Changing a nanobody against a ribonuclease P protein

The target is the ribonuclease P protein component from Cytophagales, or possibly one domain of it: MRDCTFSKRERLHSKKLIKELFAKGSSFFLYPFKVIYLNQPNDTTHRLLVSVSKKKLRRAVDRNYIKRRVKEAYRLNKYVLEERGVPKKLIALIYVSQDLMGYREIEPKLKKILHKIPAAKNPTNE

The starting binder is a 125-residue nanobody: QVQLVESGGGSVQAGGSLRLSCAASGTTASKYFMGWFRQAPGKEREGVAALFSQYDTTYYADSVKGRFTVSLDNAKNTVYLQMNSLKPEDTALYYCAATSAREVDAGEASDYDYWGQGTQVTVSA

Predicted complex (target, then binder):
Amino acid sequence: MRDCTFSKRERLHSKKLIKELFAKGSSFFLYPFKVIYLNQPNDTTHRLLVSVSKKKLRRAVDRNYIKRRVKEAYRLNKYVLEERGVPKKLIALIYVSQDLMGYREIEPKLKKILHKIPAAKNPTNE
Amino acid sequence: QVQLVESGGGSVQAGGSLRLSCAASGTTASKYFMGWFRQAPGKEREGVAALFSQYDTTYYADSVKGRFTVSLDNAKNTVYLQMNSLKPEDTALYYCAATSAREVDAGEASDYDYWGQGTQVTVSA
């Protein structure tokens, strides 16, 4: 049975962990998102941060519109991480488009991102 | 046709700095995912840094974070790689690369469509 909840534990709130994610995380670009992720082996869940560029969407109502759609798409599709056996991660999804994309455009992009996040160590280890 | 020409390579002692330039023509560089790669003798080509200016997105390899900075001058249509605190292991042939693709792993050379000829960087101990 697929879990489609998105609890408070699954949200990334810690300023310390957010700083670590941006400093040490691995990343890729998949329009309209910049994706950053970092293994968190001692955690019990994946933790998600959704951010929307103020430079691209100046109105708070537009940024909140996008955040709601992204969180909904994540909630319905996070099972991909479990089915792929992905180790627990901190994940940032940063929306960088000027376009107000609807759910039907966001959801396929989000699902593709969840399939792309590595199930093992970062493949672009330098 | 997109053309990329690197310049600014040279020899420097460890701890020194260099700034590489990638002059782009046939496109507007801010609308492309612009990457810097390097290849040391006997090693595979590796991604170093990248910039997608249109979407305010940058990427850095772990080995260069805090030392290298990628930037764009829109007026000159030129991407820069500022390299500080250089080490002998930074010695390589440096390439500029570009793609208009909307899914890009910054360090994956096969994701880039256009390539320059490269500029040599040599860091002596």

The site centres on a target strand running through S27, F28, F29 and L30 to the loop residue Y31. Around it lie V96 and the lysines K34, K55, K56, K112 and K116. The binder reaches it with F33 in CDR1, residues 52 to 59 in CDR2, the tip of CDR3 and framework K65. Numbering is sequential along each chain and follows no antibody scheme. All structures and binding effects here are computational predictions, with no experiment behind them.

Once F52->S + Y55->S + Y59->R is in the sequence, predicted affinity is far lower than at the start. Binder F52 rests on target F29, Y55 on target F29, Y31 and V96, and Y59 on target S27. The variant has no reliable modelled position on the target. Losing so much aromatic surface is a plausible cause, but the changes cannot be judged separately.

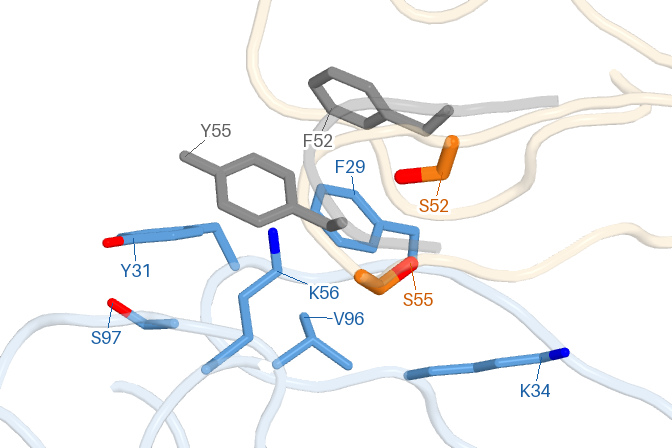
Binder Y55->S and F52->S are laid onto the earlier pose near target F29, Y31 and V96, with old side chains gray, new ones orange and target residues blue. Dashes in these pictures mark polar contacts in a single prediction; the discussion ignores those that don't recur across predictions.

The calculations indicate that F33->Y + Y55->T + Y59->M strongly disfavors complex formation, and no dependable complex emerges. Binder F33, which lies against target F29, gains a hydroxyl, while positions 55 and 59 again lose their rings. Any of these could be responsible.

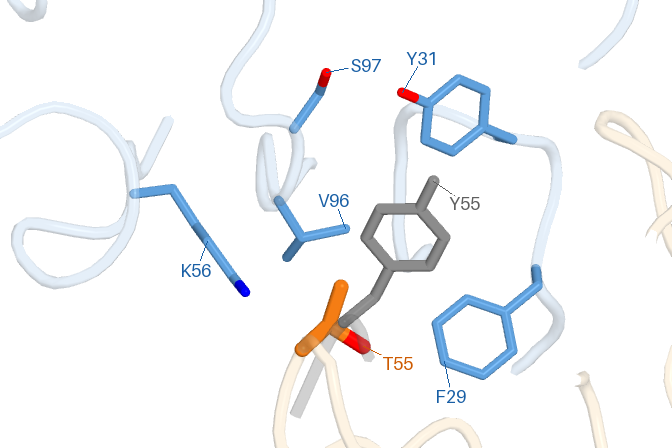
Binder Y55->T is shown with target F29, Y31 and V96.

The F33->V + Y59->D + D105->R variant is expected to bind far less tightly than the best design so far, still the starting one. Its placement is uncertain. It removes the rings beside target F29 and S27 and reverses the charge of binder D105, which only grazes target F28 and K116. Arginine might be repelled by that lysine, though this design cannot isolate the effect.

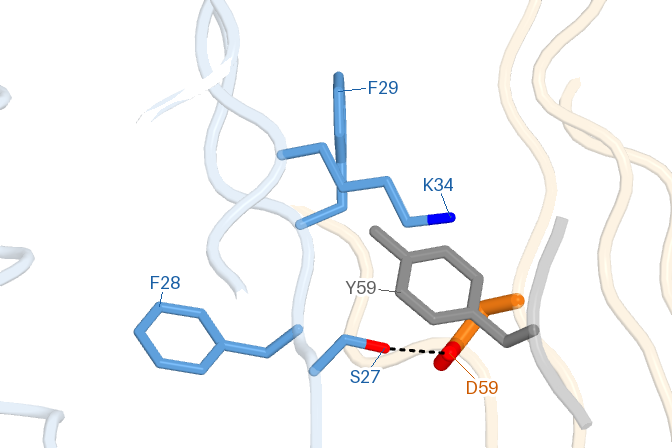
Binder Y59->D is shown with target S27, F28, F29 and K34.

With V104->R, predicted affinity drops sharply. Binder V104 forms a backbone-to-backbone hydrogen bond with target F29, and the arginine variant finds no convincing fit. Arginine has the same backbone groups, so its long, charged side chain probably prevents the close approach that this bond needs.

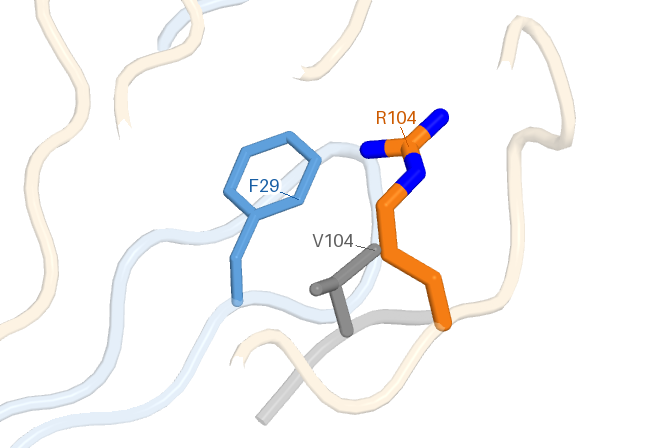
Binder V104->R is shown with target F29.

T58->Q is computed to be roughly neutral toward complex formation and is not kept. Threonine and glutamine both hydrogen-bond to target K34 through the binder's backbone, which may be why exchanging these uncharged side chains matters little.

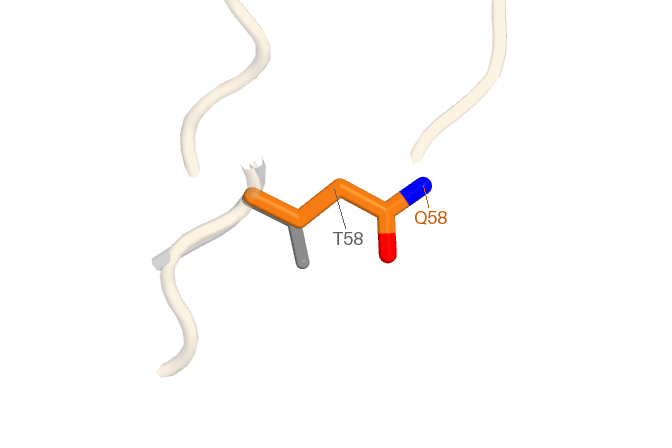
Binder T58->Q is shown with no target residue close enough to be drawn.

Taken alone, E103->I is predicted to bind much less tightly than the best design so far. Binder E103 lies against target L30 and forms salt bridges with target K112 and K116. With isoleucine, the complex cannot be modelled reliably. A hydrophobic side chain might suit L30, but it cannot pair with lysines, so the negative charge appears important.

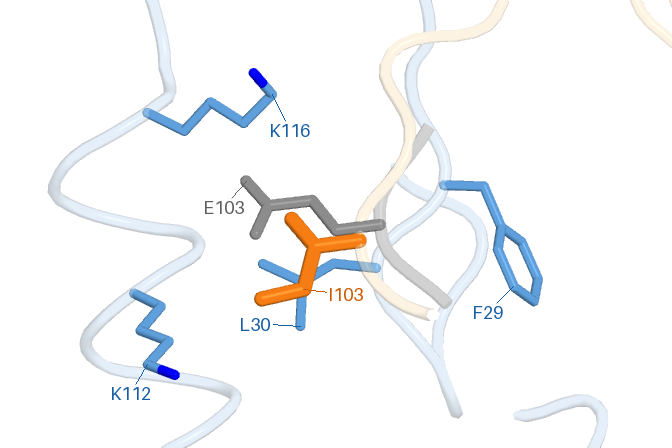
Binder E103->I is shown with target L30, K112 and K116.

Once F33->L is introduced, expected affinity is far lower, and the binder has no well-defined position. Leucine is hydrophobic like phenylalanine but smaller and not flat. The contact with target F29 seems to need a broad ring, with hydrophobicity alone being insufficient.

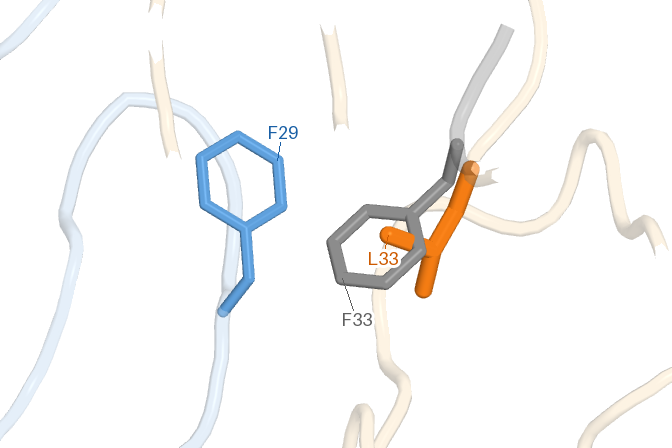
Binder F33->L is shown with target F29.

The calculations indicate that Y55->R strongly disfavors the complex, leaving its arrangement uncertain. The binder's tyrosine covers a largely nonpolar patch of target F29, Y31 and V96. Arginine probably fills it poorly, and it brings a positive charge near target K56.

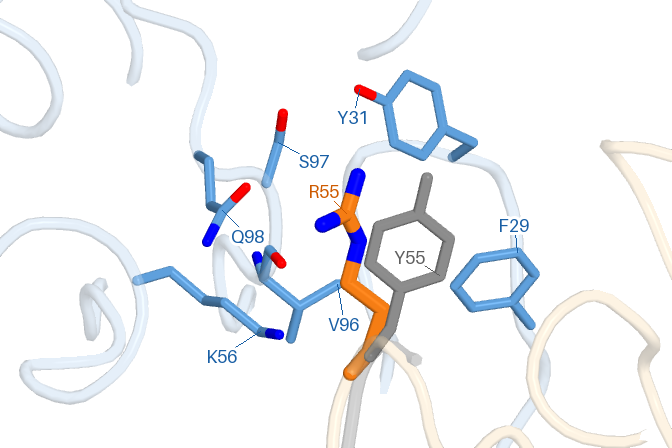
Binder Y55->R is laid onto the earlier pose near target F29, Y31, K56 and V96.

The Y59->L variant is predicted to bind less tightly than the best design so far. The tyrosine touches target S27, whereas leucine also reaches target F28, F29 and K34. Elsewhere, binder R102 gains a hydrogen bond to target Y31 and binder E103 a salt bridge to target K109, but binder V104 loses its backbone bond with target F29. That loss may outweigh the gains, as a longer list of contacts need not mean a better fit.

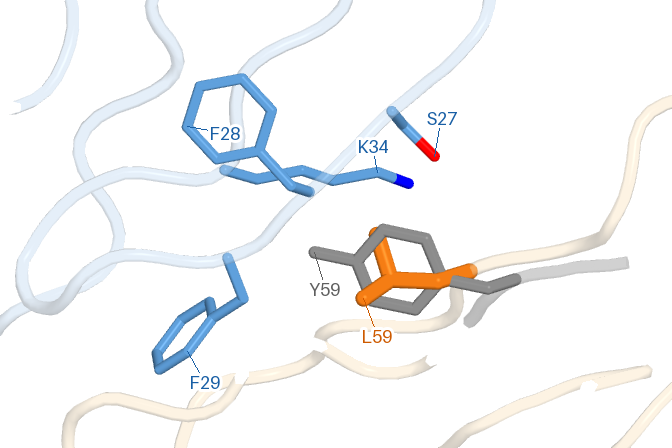
Binder Y59->L is shown with target S27, F28, F29 and K34.

With A106->Q, predicted affinity is higher, and this becomes the best design so far. The binder's alanine in CDR3 has no lasting contact with the target. Glutamine hydrogen-bonds to target S27 and lies along target F28, so its length and polar tip appear to extend the interface along the strand.

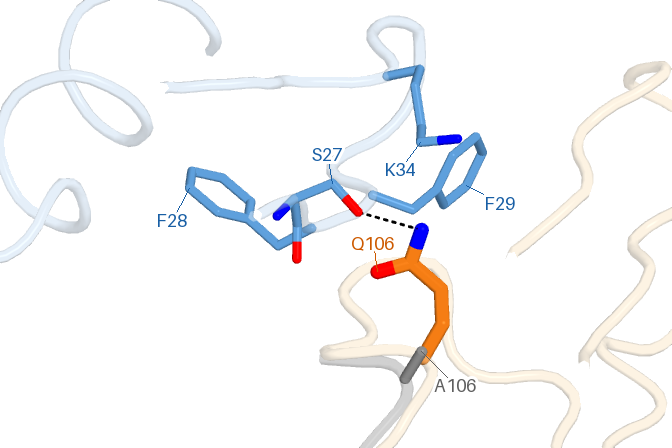
Binder A106->Q is shown with target S27, F28, F29 and K34.

Y55->K, added to the Q106 design, is computed to disfavor complex formation strongly. The tyrosine's contacts with target F29, Y31 and V96 give way to an unresolved placement. Serine, threonine, arginine and lysine all lack an aromatic ring, which suggests that the patch needs one, although only the last two are tested alone.

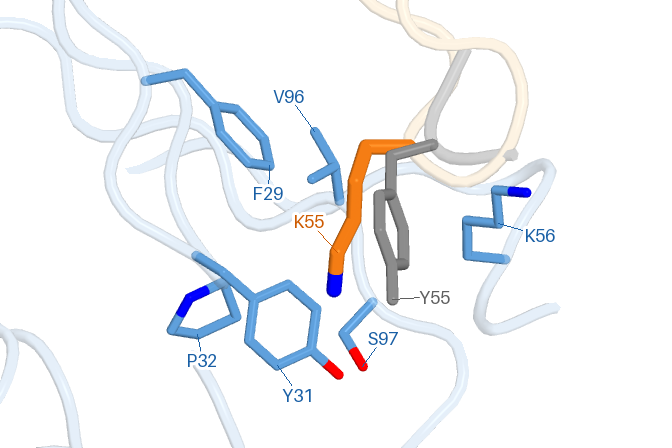
Binder Y55->K is laid onto the earlier pose near target F29, Y31, K56 and V96.

Taken alone, F33->W is expected to bind more tightly than the best design so far, and it is carried forward with Q106. Tryptophan keeps the contact with target F29, presumably covering it better with a larger ring system, which fits the result with leucine. The neighbours also adjust. Binder T57 shifts from target K34 to F29, and binder Y55 lets go of F29.

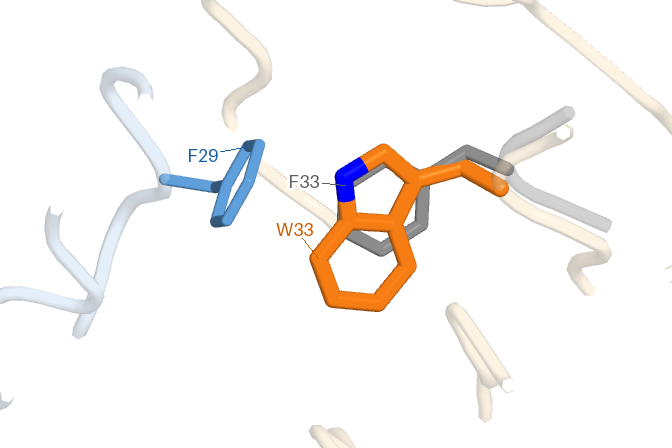
Binder F33->W is shown with target F29.

Once D56->Q is in the sequence, predicted affinity is lower. The binder's aspartate forms a salt bridge with target K56, whereas glutamine merely rests against target K55 and K56. Neutral contact seems a poor substitute for charge pairing beside this basic loop.

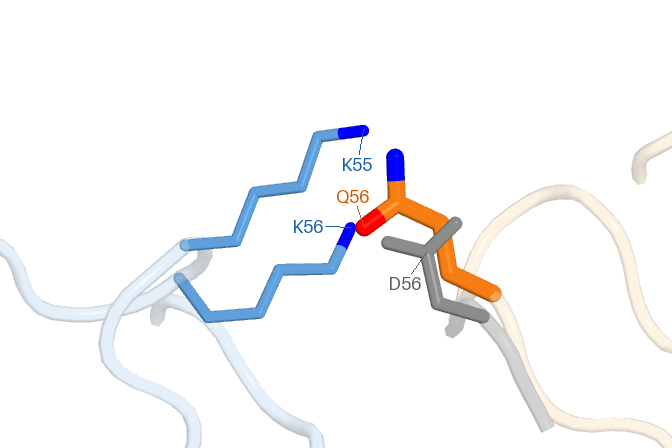
Binder D56->Q is shown with target K55 and K56.

The calculations indicate that T57->N strongly disfavors the complex. The binder's threonine touches target F29, while asparagine touches target K34 instead. Threonine's methyl group may suit the ring better than an amide does, though this small shift does not fully explain so large an effect.

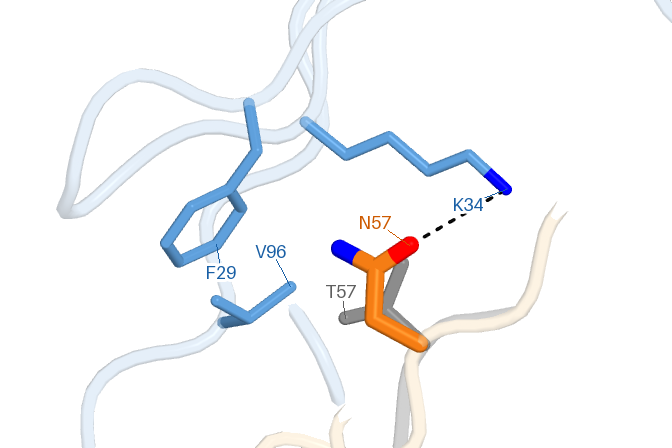
Binder T57->N is shown with target F29, K34 and V96.

The Q106->L variant is predicted to bind less tightly than the best design so far. Leucine keeps the contact with target F28 and adds F29, but cannot hydrogen-bond to target S27. Binder K65 gains contacts with target F22 and A23, while binder D56 loses its salt bridge and binder T57 leaves target F29. Glutamine's polar tip may help hold the whole binder in register.

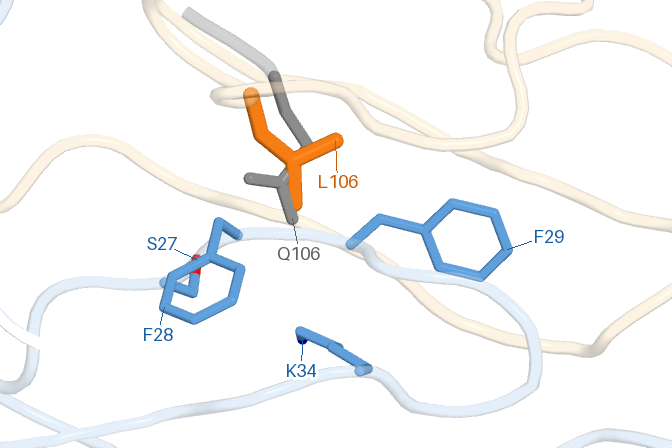
Binder Q106->L is shown with target S27, F28, F29 and K34.

With Q54->K + T58->D + R102->L, predicted affinity is higher, and all three changes join the best design so far. Binder K54 keeps the backbone hydrogen bond to target K56. Binder D58 keeps the one to target K34 and adds a salt bridge with it, which glutamine at this position cannot supply. Binder L102, like arginine, lies against target Y31 and bonds to its backbone. The new charge pair is an attractive explanation, as is removing an arginine near a basic surface, but no change can be credited individually.

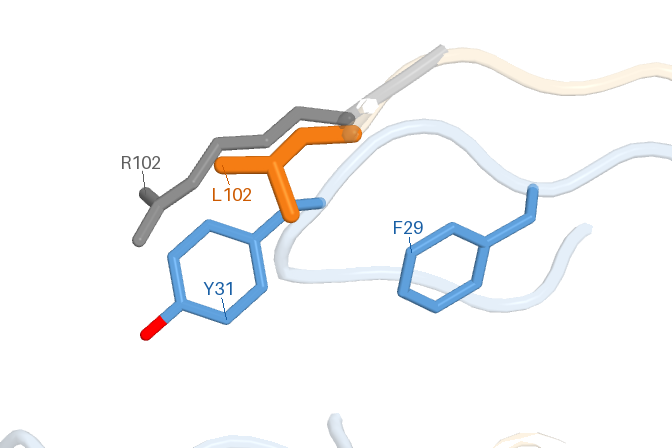
Binder R102->L is shown with target F29 and Y31.

Q106->W is computed to disfavor complex formation strongly, and no trustworthy placement remains. Glutamine's hydrogen bond to target S27 and contact with target F28 probably depend on a slender, flexible side chain. The bulk that suits binder position 33 seems excessive here.

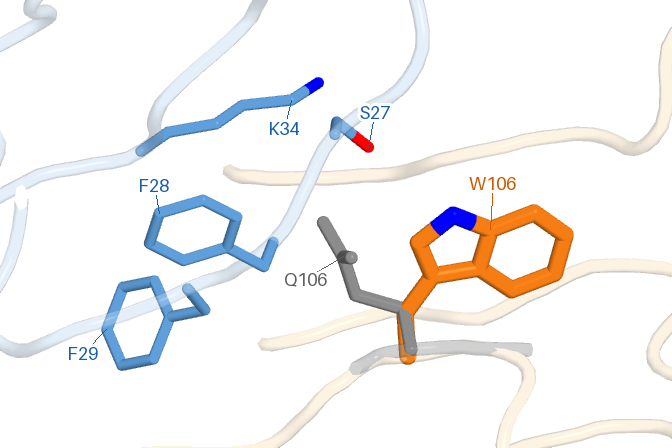
Binder Q106->W is laid onto the earlier pose near target S27, F28 and F29.

The D58->T + L102->R + Q106->S variant is expected to bind far less tightly than the best design so far. Binder T58 keeps the backbone bond but loses the salt bridge to target K34, R102 retains the contacts with target Y31, and S106 makes no stable contact. Binder Y55 regains target F29, while binder E103 loses its salt bridge to target K116. The lost polar contacts may add up, but their shares cannot be separated.

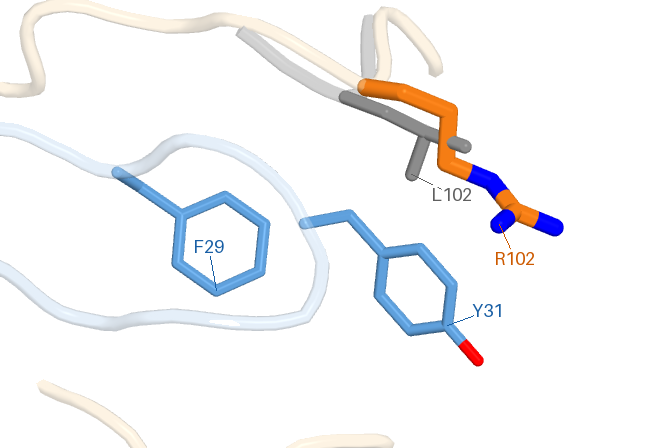
Binder L102->R is shown with target F29 and Y31.

The best design overall carries F33->W + Q54->K + T58->D + R102->L + A106->Q, and is predicted to bind far better than the start, with a confidently modelled interface: QVQLVESGGGSVQAGGSLRLSCAASGTTASKYWMGWFRQAPGKEREGVAALFSKYDTDYYADSVKGRFTVSLDNAKNTVYLQMNSLKPEDTALYYCAATSALEVDQGEASDYDYWGQGTQVTVSA

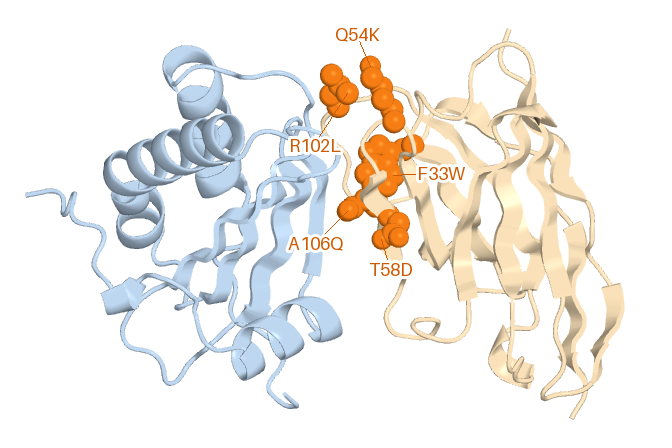
The whole final complex is shown with the target pale blue, the binder pale orange and side chains that differ from the start as orange spheres.

The predictions favor a binder that surrounds target F29 with a large aromatic residue at 33, best as tryptophan, alongside F52 and T57. They favor tyrosine at binder 55 against target Y31 and V96, and tyrosine over leucine at 59. In CDR3, they favor keeping the backbone bonds from binder 102 and 104 to target Y31 and F29, with compact valine at 104, and glutamine at 106 to reach target S27 and F28.

Around this core, the predictions favor acidic side chains facing the target's lysines. Binder E103 pairs with target K112 and K116, and binder D56 with target K56 or, in the final model, K55. That model also pairs binder D58 with target K34 and binder D105 with target K116, though neither pair is tested alone. The changes to avoid are positive charge at binder 55 or 104, loss of the acid at 56 or 103, a smaller non-aromatic residue at 33, asparagine at 57, and leucine or tryptophan at 106.